Biochemist: What surface does this nanobody cover on its target, large ribosomal subunit protein uL24 from the Terrabacteria group?

Structural biologist: A stretch of strands and adjoining loops, where hydrophobic side chains lie among polar and charged ones. All structures and binding effects here are computed, not measured.

Biochemist: The target sequence is: MAARVKREDTVQVVRGRDKGKRGTVQQVDRREGVALVEGVNIVKKHVRAGQQTARQAGIISMETPIALSKLMPVCPSCDRPVRVGIKALQDGTKSRVCKRCGEMLS

The starting nanobody is: QVQLVETGGGLVQPGGSLRLSCTASGFTVNDYSMNWVRQAPGKGLEWLSRISSGGGYTKYADSVKGRFTISRDNAKNTLYLQMNSLQPDDTAVYFCARMTLSRKYADFPLDSWGQGTQVTVSS

Here is the predicted structure of the unmutated complex.
């Protein structure tokens, strides 16, 4: 289902090392099937001199992309990760809805 | 072909301010998340701030939150870091870096960096 997870959603990690964590979606790449989520999938990476930098080797800690398949949006009314349905609106546009409670998600 | 050039570094007294610029060529900054990272002498790299593609989201490391502001001018293809209330521990080389979400770089998404600009905070 396209647009299941959108930028600015609150999502919960439902699988993997960060299971149970919630965060705000900062960016989504649908072609790559990943998102950046605040506070989620933080890794330490050893950056070597002369690779992608012109300066010194070092270790950096930062949020890294996480697979969309590991995320579910959190419904604000239900306060839990939910499946998302699609509802056609009167003007012909479509909106996401919470399949648990029926409230529209933005 | 991708280049990032930082400018605006220099010597400043504690409590002072500087604005760093990062001019990009070979790509459109609006298509990428852009980051500031610093490295103090003898220390590791410290991620400082990110601004999302399109500019709708910014994030700051706790060490600089409230003092530093990231911004972008897409017409000039330039990223900025406004640094206020500078202290001696802010002394470092400051880099801008482009972030991609491509699976090719999924394990290390900062795929292009500038050469850096030195900021020194000293009385």
């Amino acid at each position: 289902m396209a647009a299941r997870v959108k930028r600015e959603d609150t999502v919960q990690v439902v699988r993997g090392r960060d299971k149970g964590k919630r965060g705000t979606v900062q960016q989504v790449d649908r072609r790559e099937g990943v998102a950046l989520v605040e506070g989620v999938n933080i890794v330490k990476k050893h950056v070597r001199a002369g690779q992608q930098t012109a300066r010194q080797a070092g270790i950096i800690s930062m949020e890294t992309p996480i697979a969309l398949s590991k995320l579910m949006p959190v419904c604000p009314s239900c306060d839990r990760p939910v499946r998302v349905g699609i509802k056609a609106l009167q003007d012909g546009t479509k909106s996401r809805v919470c399949k648990r409670c029926g409230e529209m998600l933005s | 072909q991708v280049q990032l050039v930082e400018t605006g570094g220099g010597l400043v007294q504690p409590g002072g301010s500087l604005r760093l610029s990062c001019t990009a060529s070979g790509f459109t900054v609006n298509d990428y998340s852009m980051n500031w990272v610093r490295q103090a002498p003898g220390k590791g790299l410290e991620w400082l701030s990110r601004i999302s593609s399109g500019g709708g989201y910014t994030k700051y490391a706790d060490s600089v939150k409230g003092r530093f502001t990231i911004s972008r001018d897409n017409a000039k293809n330039t990223l900025y870091l406004q640094m206020n209330s500078l202290q001696p521990d802010d002394t470092a080389v400051y880099f801008c870096a482009r972030m991609t979400l491509s699976r090719k770089y999924a394990d290390f998404p900062l795929d292009s960096w500038g050469q850096g600009t030195q900021v020194t905070v000293s009385s």

Numbering runs sequentially along each chain, without an antibody scheme. With this nanobody as our reference, how does Y57T affect binding strength?

Structural biologist: Predicted strength decreases, so the reference stays. Tyr57, in the binder's CDR2 loop, rests against target Gln26. Threonine may be too short to replace the ring, but the mutant has no reliable pose to show this.

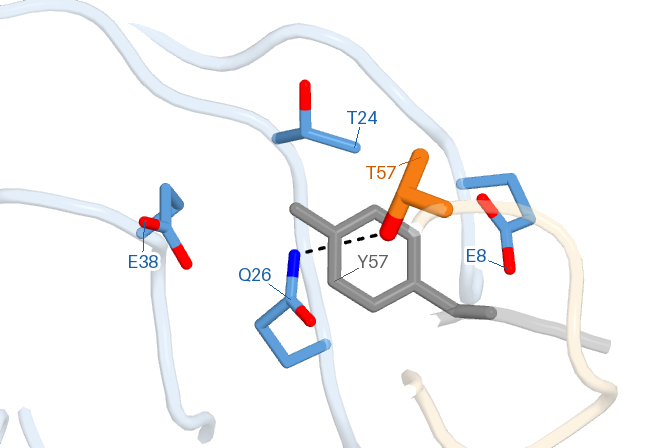
Y57T near target Glu8 and Gln26, with the old side chain gray, the new one orange and target residues blue. Throughout, dashed lines are the polar contacts of just the one model drawn; only those that persist from model to model count as bonds in the text.

Biochemist: Do G56N and P109I make the binder stickier?

Structural biologist: No, far less sticky in the prediction, and both are dropped. In the reference, CDR2's Gly56 grazes target Arg7 and Glu8, while CDR3's Pro109 lies against target Met62, Thr64 and Pro65. The mutant cannot be placed confidently, and either substitution could be responsible.

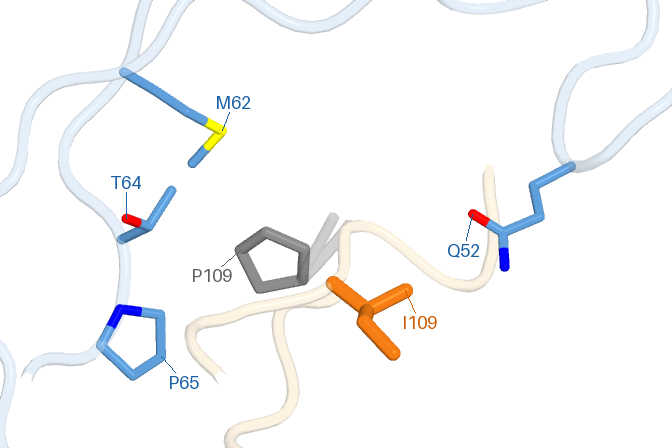
P109I laid onto the reference pose, near target Met62, Thr64 and Pro65.

Biochemist: Do S33I and S52T make the association less stable?

Structural biologist: No, the modelled association becomes more stable, making this the reference. In CDR1, Ile33 trades serine's hydrogen bond to target Gln27 for packing against it. CDR2's Thr52 settles against target Gln26, which serine only brushes, and binder Ser53 gains a backbone hydrogen bond to target Gln27. The branched side chains probably fit these glutamines more snugly, though their contributions cannot be separated.

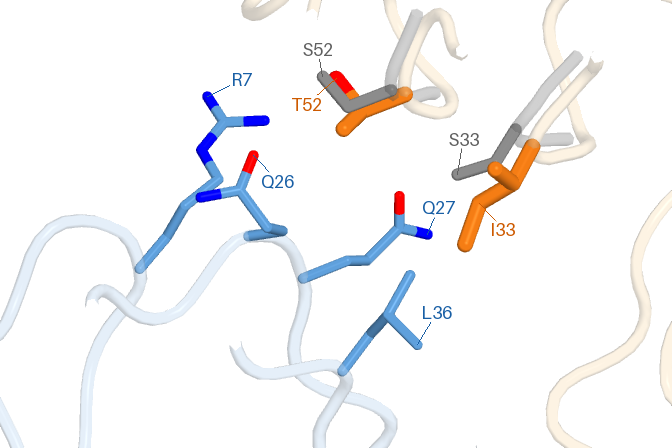
S33I and S52T with target Gln26 and Gln27.

Biochemist: What is the impact of L101F with S102W?

Structural biologist: Predicted strength is essentially unaffected, so neither is kept. In CDR3, Phe101 retains leucine's contacts with target Asp29 and Pro65 and adds Gln27, Glu32 and Val34. Binder Trp102, like serine, hardly reaches target Glu32. Binder Arg103 loses hydrogen bonds to the target backbone, perhaps offsetting the added packing.

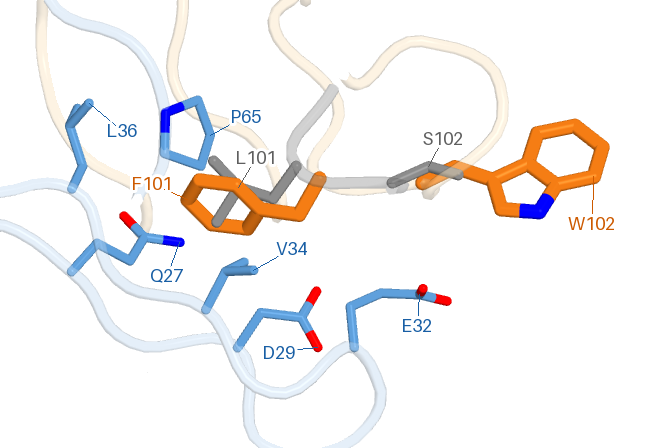
L101F and S102W near target Asp29, Glu32, Val34 and Pro65.

Biochemist: Is the binder stickier with R103Y and D111G?

Structural biologist: No, it is predicted to be less sticky, and the reference stands. CDR3's Arg103 hydrogen-bonds to the backbone of target Glu32 and Gly33, whereas tyrosine only packs, against target Val34 and Ala67. Binder Gly111 loses aspartate's faint contact with target Gln52. Removing a positive charge near that glutamate may matter, but so may glycine's flexibility.

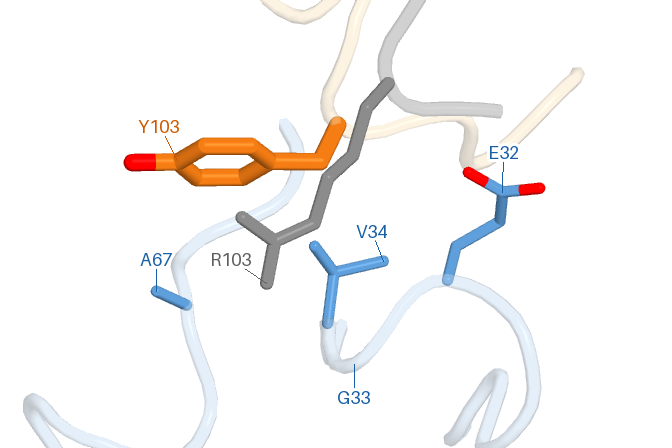
R103Y with target Glu32, Gly33, Val34 and Ala67.

Biochemist: Do I33Y and S53Y destabilize the association?

Structural biologist: Yes, computed stability falls, so we keep the reference. Binder Tyr33 touches target Leu36 as well as Gln27, but binder Tyr53 exchanges serine's hydrogen bonds with target Gln27 for one to Asp29. That may be a poor trade, or the rings may be too bulky together.

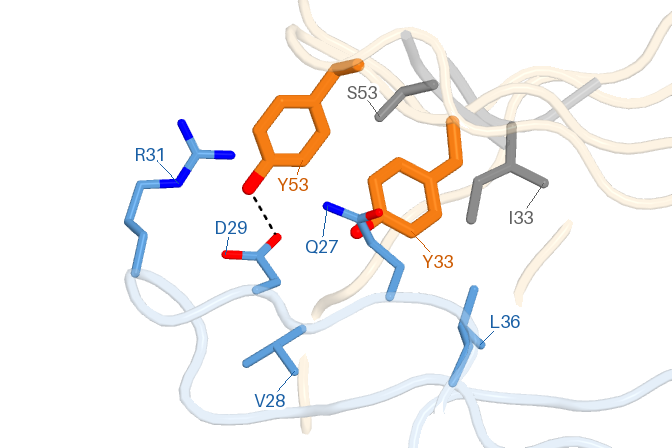
I33Y and S53Y near target Gln27, Asp29 and Leu36.

Biochemist: What do G55E and D107E do to binding strength?

Structural biologist: Predicted strength increases, and this mutant becomes the reference. Where glycine has no lasting contact, CDR2's Glu55 forms a salt bridge with target Arg7, despite the like charge of target Glu8 nearby. CDR3's Glu107 just reaches target Lys45, while the reference's aspartate has no steady partner. The new bridge is a plausible cause, though neither substitution is tested alone.

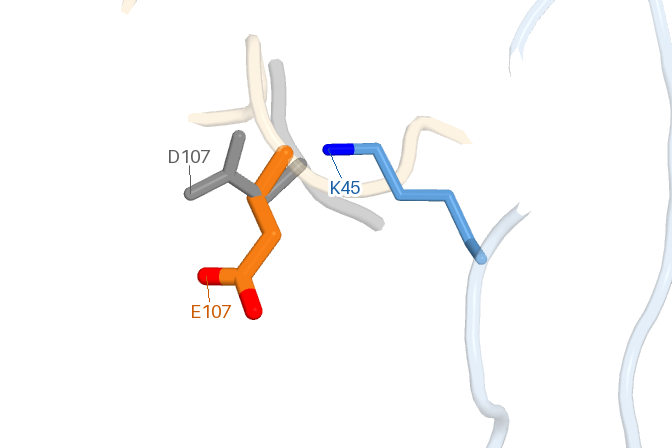
D107E beside target Lys45.

Biochemist: Does R103Q with L110F give a stickier binder?

Structural biologist: No, a far less sticky one is predicted, and neither carries forward. In the reference, binder Arg103 holds the target backbone at Glu32 and Gly33, and CDR3's Leu110 leans on target Met62. Lost charge or crowding could contribute, but the mutant lacks a trustworthy pose.

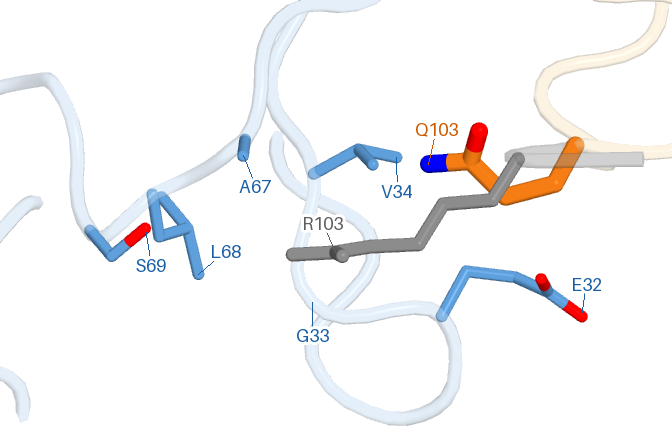
R103Q near target Glu32, Gly33 and Val34.

Biochemist: Do Y57W and S102R make the complex less stable?

Structural biologist: No, modelled stability is about the same, leaving the reference unchanged. Binder Trp57 still lies against target Glu8, but gives up tyrosine's hydrogen bond to it and its contact with target Arg7. Binder Arg102 touches target Glu32 as serine does, without forming a salt bridge. An aromatic ring at position 57 may matter more than its hydroxyl.

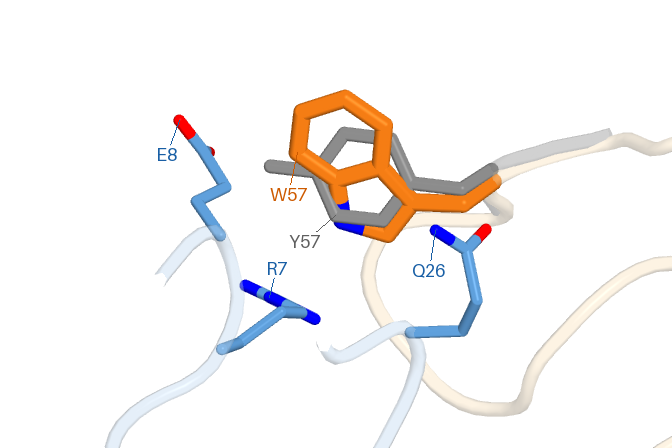
Y57W near target Arg7, Glu8 and Gln26.

Biochemist: How does R103K affect binding strength?

Structural biologist: Predicted strength hardly changes, and arginine stays. Binder Lys103 lies against target Gly33 and Val34 without arginine's hydrogen bonds to the target backbone. Those bonds therefore seem dispensable, at least when a long, positive side chain remains.

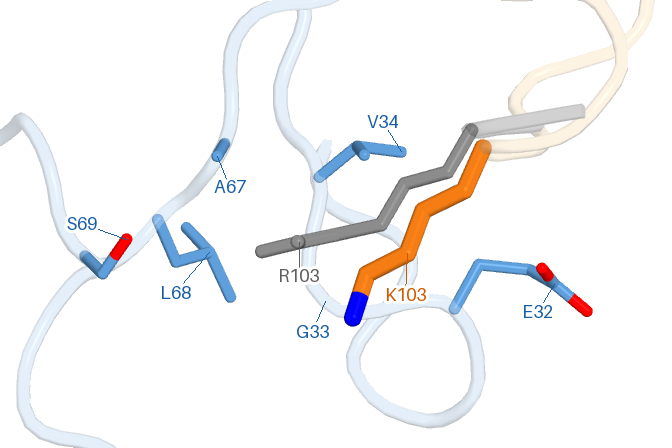
R103K with target Glu32, Gly33 and Val34.

Biochemist: Do N35E and R50V make it stickier?

Structural biologist: No, it is computed to be far less sticky, and both are discarded. In the reference, CDR2's Arg50 rests on target Leu36 and forms a salt bridge with target Glu63, while CDR1's Asn35 grazes target Met62. Valine cannot make that bridge, and glutamate may be uncomfortable beside a hydrophobic residue. Without a dependable pose, both explanations are tentative.

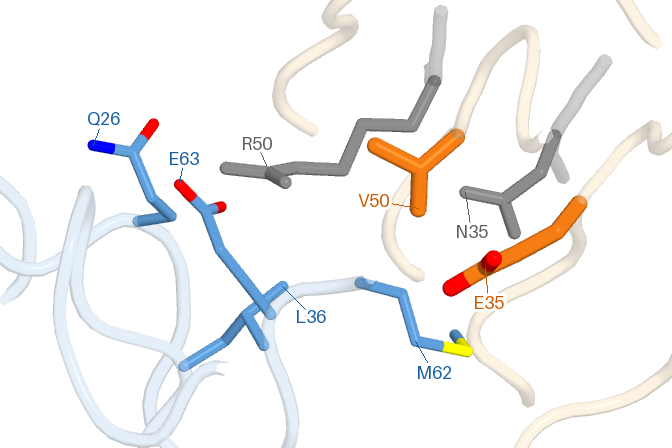
R50V and N35E near target Leu36, Met62 and Glu63.

Biochemist: Is the association less stable with R50F and A106V?

Structural biologist: Yes, predicted stability drops, so the reference holds. Binder Phe50 packs against target Gln26 and Leu36 but forfeits the bridge to Glu63, and binder Tyr57 loses its hydrogen bond to target Glu8. CDR3's Val106 gains a backbone hydrogen bond to target Thr64, where alanine has no stable contact. The gains apparently cannot replace the lost polar interactions.

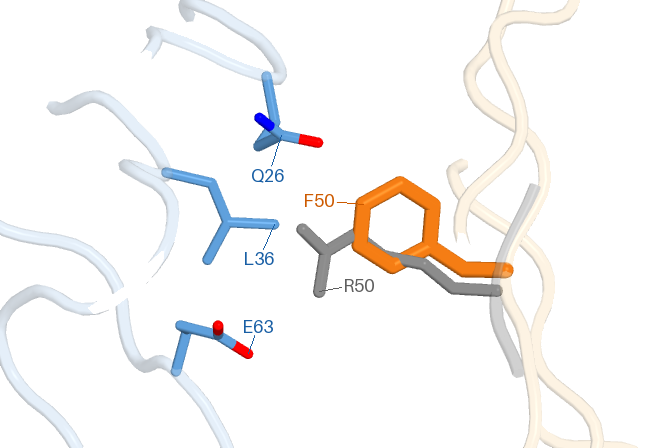
R50F with target Gln26, Leu36 and Glu63.

Biochemist: What effect do S102Y and R103K have together?

Structural biologist: Computed binding strength is much the same, and neither is retained. Binder Tyr102 keeps serine's contact with target Glu32. Binder Lys103 now hydrogen-bonds to that residue's backbone, though it lacks arginine's contacts with target Gly33 and Val34. Lysine again seems an adequate stand-in, and position 102 appears to tolerate quite different side chains.

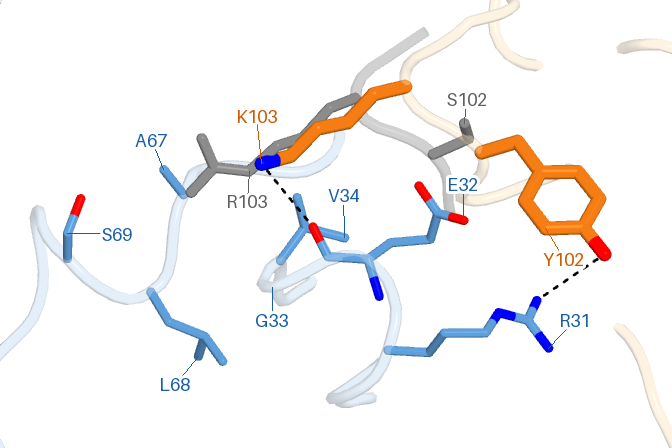
S102Y and R103K near target Glu32, Gly33 and Val34.

Biochemist: Is a mutant with L101A and P109S stickier?

Structural biologist: No, about equally sticky in the model, so the reference remains. Binder Ala101 only skims target Asp29 and Glu32, whereas leucine packs against Gln27, Asp29 and Pro65. Binder Ser109 loses proline's contacts with target Thr64 and Pro65. New hydrogen bonds, from binder Arg50 to target Gln26 and binder Tyr57 to target Arg7, might compensate, but two framework hydrogen bonds also vanish. The contacts do not really explain this result.

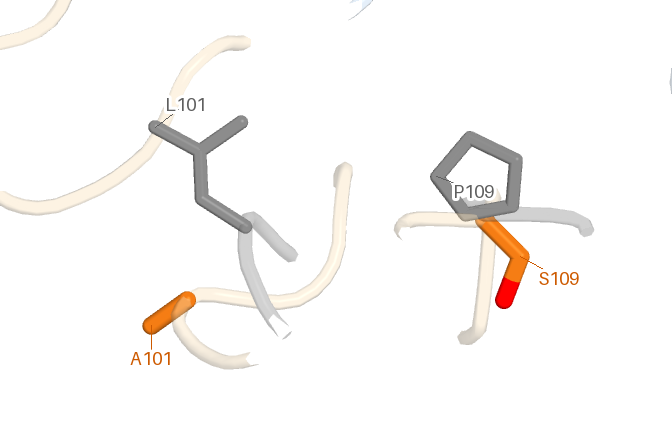
L101A and P109S, with the reference binder laid onto the mutant's pose and no target residue close enough to draw.

Biochemist: Does R50K make the association less stable?

Structural biologist: Yes, it is predicted to become less stable, and arginine is kept. Binder Lys50 preserves the packing against target Leu36 and the salt bridge to Glu63, and even adds a hydrogen bond to Gln26. Framework Trp47 loses contact with target Met62, but the cause is otherwise unclear. Arginine's broad, flat guanidinium group may offer a fit that charge alone does not.

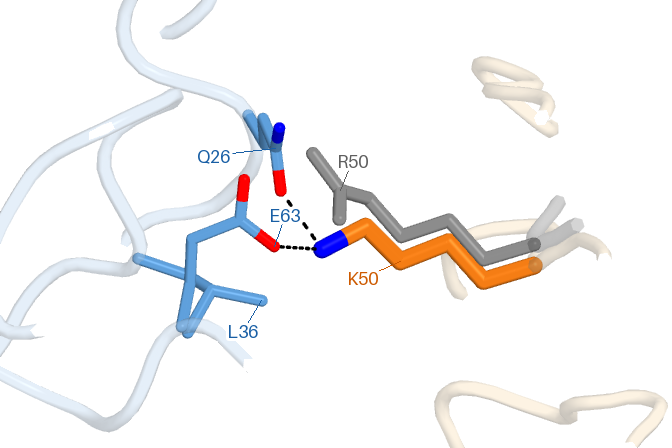
R50K with target Gln26, Leu36 and Glu63.

Biochemist: What is the impact of L101M on binding strength?

Structural biologist: Predicted strength increases, and this mutant becomes the reference. Binder Met101 keeps leucine's contacts with target Asp29 and Pro65, gives up Gln27, and reaches Val34 and Ala35. Its flexible, unbranched chain probably settles into this hydrophobic patch while leaving binder Arg103's hydrogen bonds intact, which the phenylalanine mutant does not.

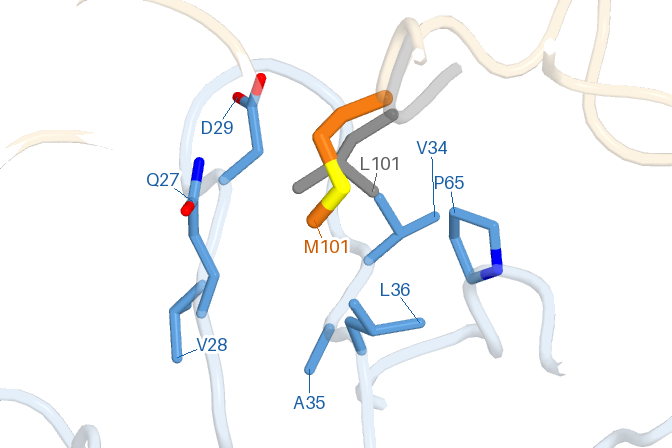
L101M with target Asp29, Val34, Ala35 and Pro65.

Biochemist: Which design ranks best overall?

Structural biologist: That one, carrying S33I, S52T, G55E, L101M and D107E. It is predicted to bind far better than the starting nanobody, with moderate confidence in the modelled interface. Its sequence is: QVQLVETGGGLVQPGGSLRLSCTASGFTVNDYIMNWVRQAPGKGLEWLSRITSGEGYTKYADSVKGRFTISRDNAKNTLYLQMNSLQPDDTAVYFCARMTMSRKYAEFPLDSWGQGTQVTVSS

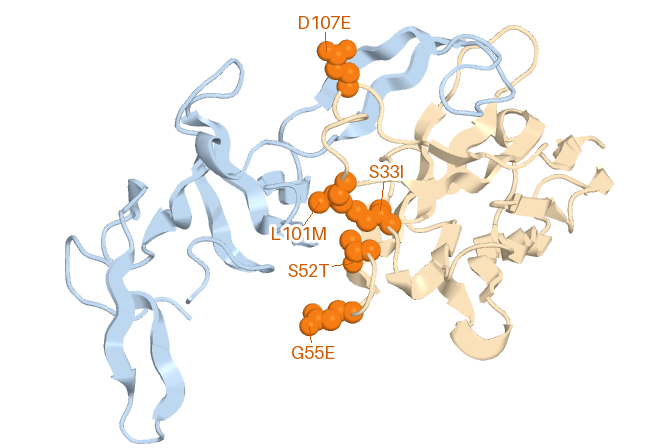
The whole final complex, with the target pale blue, the binder pale orange and side chains that differ from the start as orange spheres.

Biochemist: So what does this target want from a binder?

Structural biologist: The predictions favor a hydrophobic footing ringed by matched charges. Framework Val37, Leu45 and Trp47, with CDR3's Phe108, Pro109 and Leu110, cover target Val47, Ile60, Met62 and Pro65, although most of those binder positions are never varied. Methionine suits binder position 101. Against target Gln26 and Gln27, the favored binder combination is branched Ile33 and Thr52 beside a small, hydrogen-bonding Ser53.

Around that, the models prefer arginine at binder position 50 for target Glu63, arginine or lysine at 103 near target Glu32, and an aromatic ring at 57. Binder Glu55 and Glu107, favored as a pair, form salt bridges with target Arg7 and Lys45 in the final model. The predictions argue against replacing binder Arg50, even with lysine, or shrinking Tyr57 to threonine. With less certainty, because the substitutions come paired, they also disfavor neutral residues at 103, tyrosines at 33 and 53, isoleucine at 109 and phenylalanine at 110.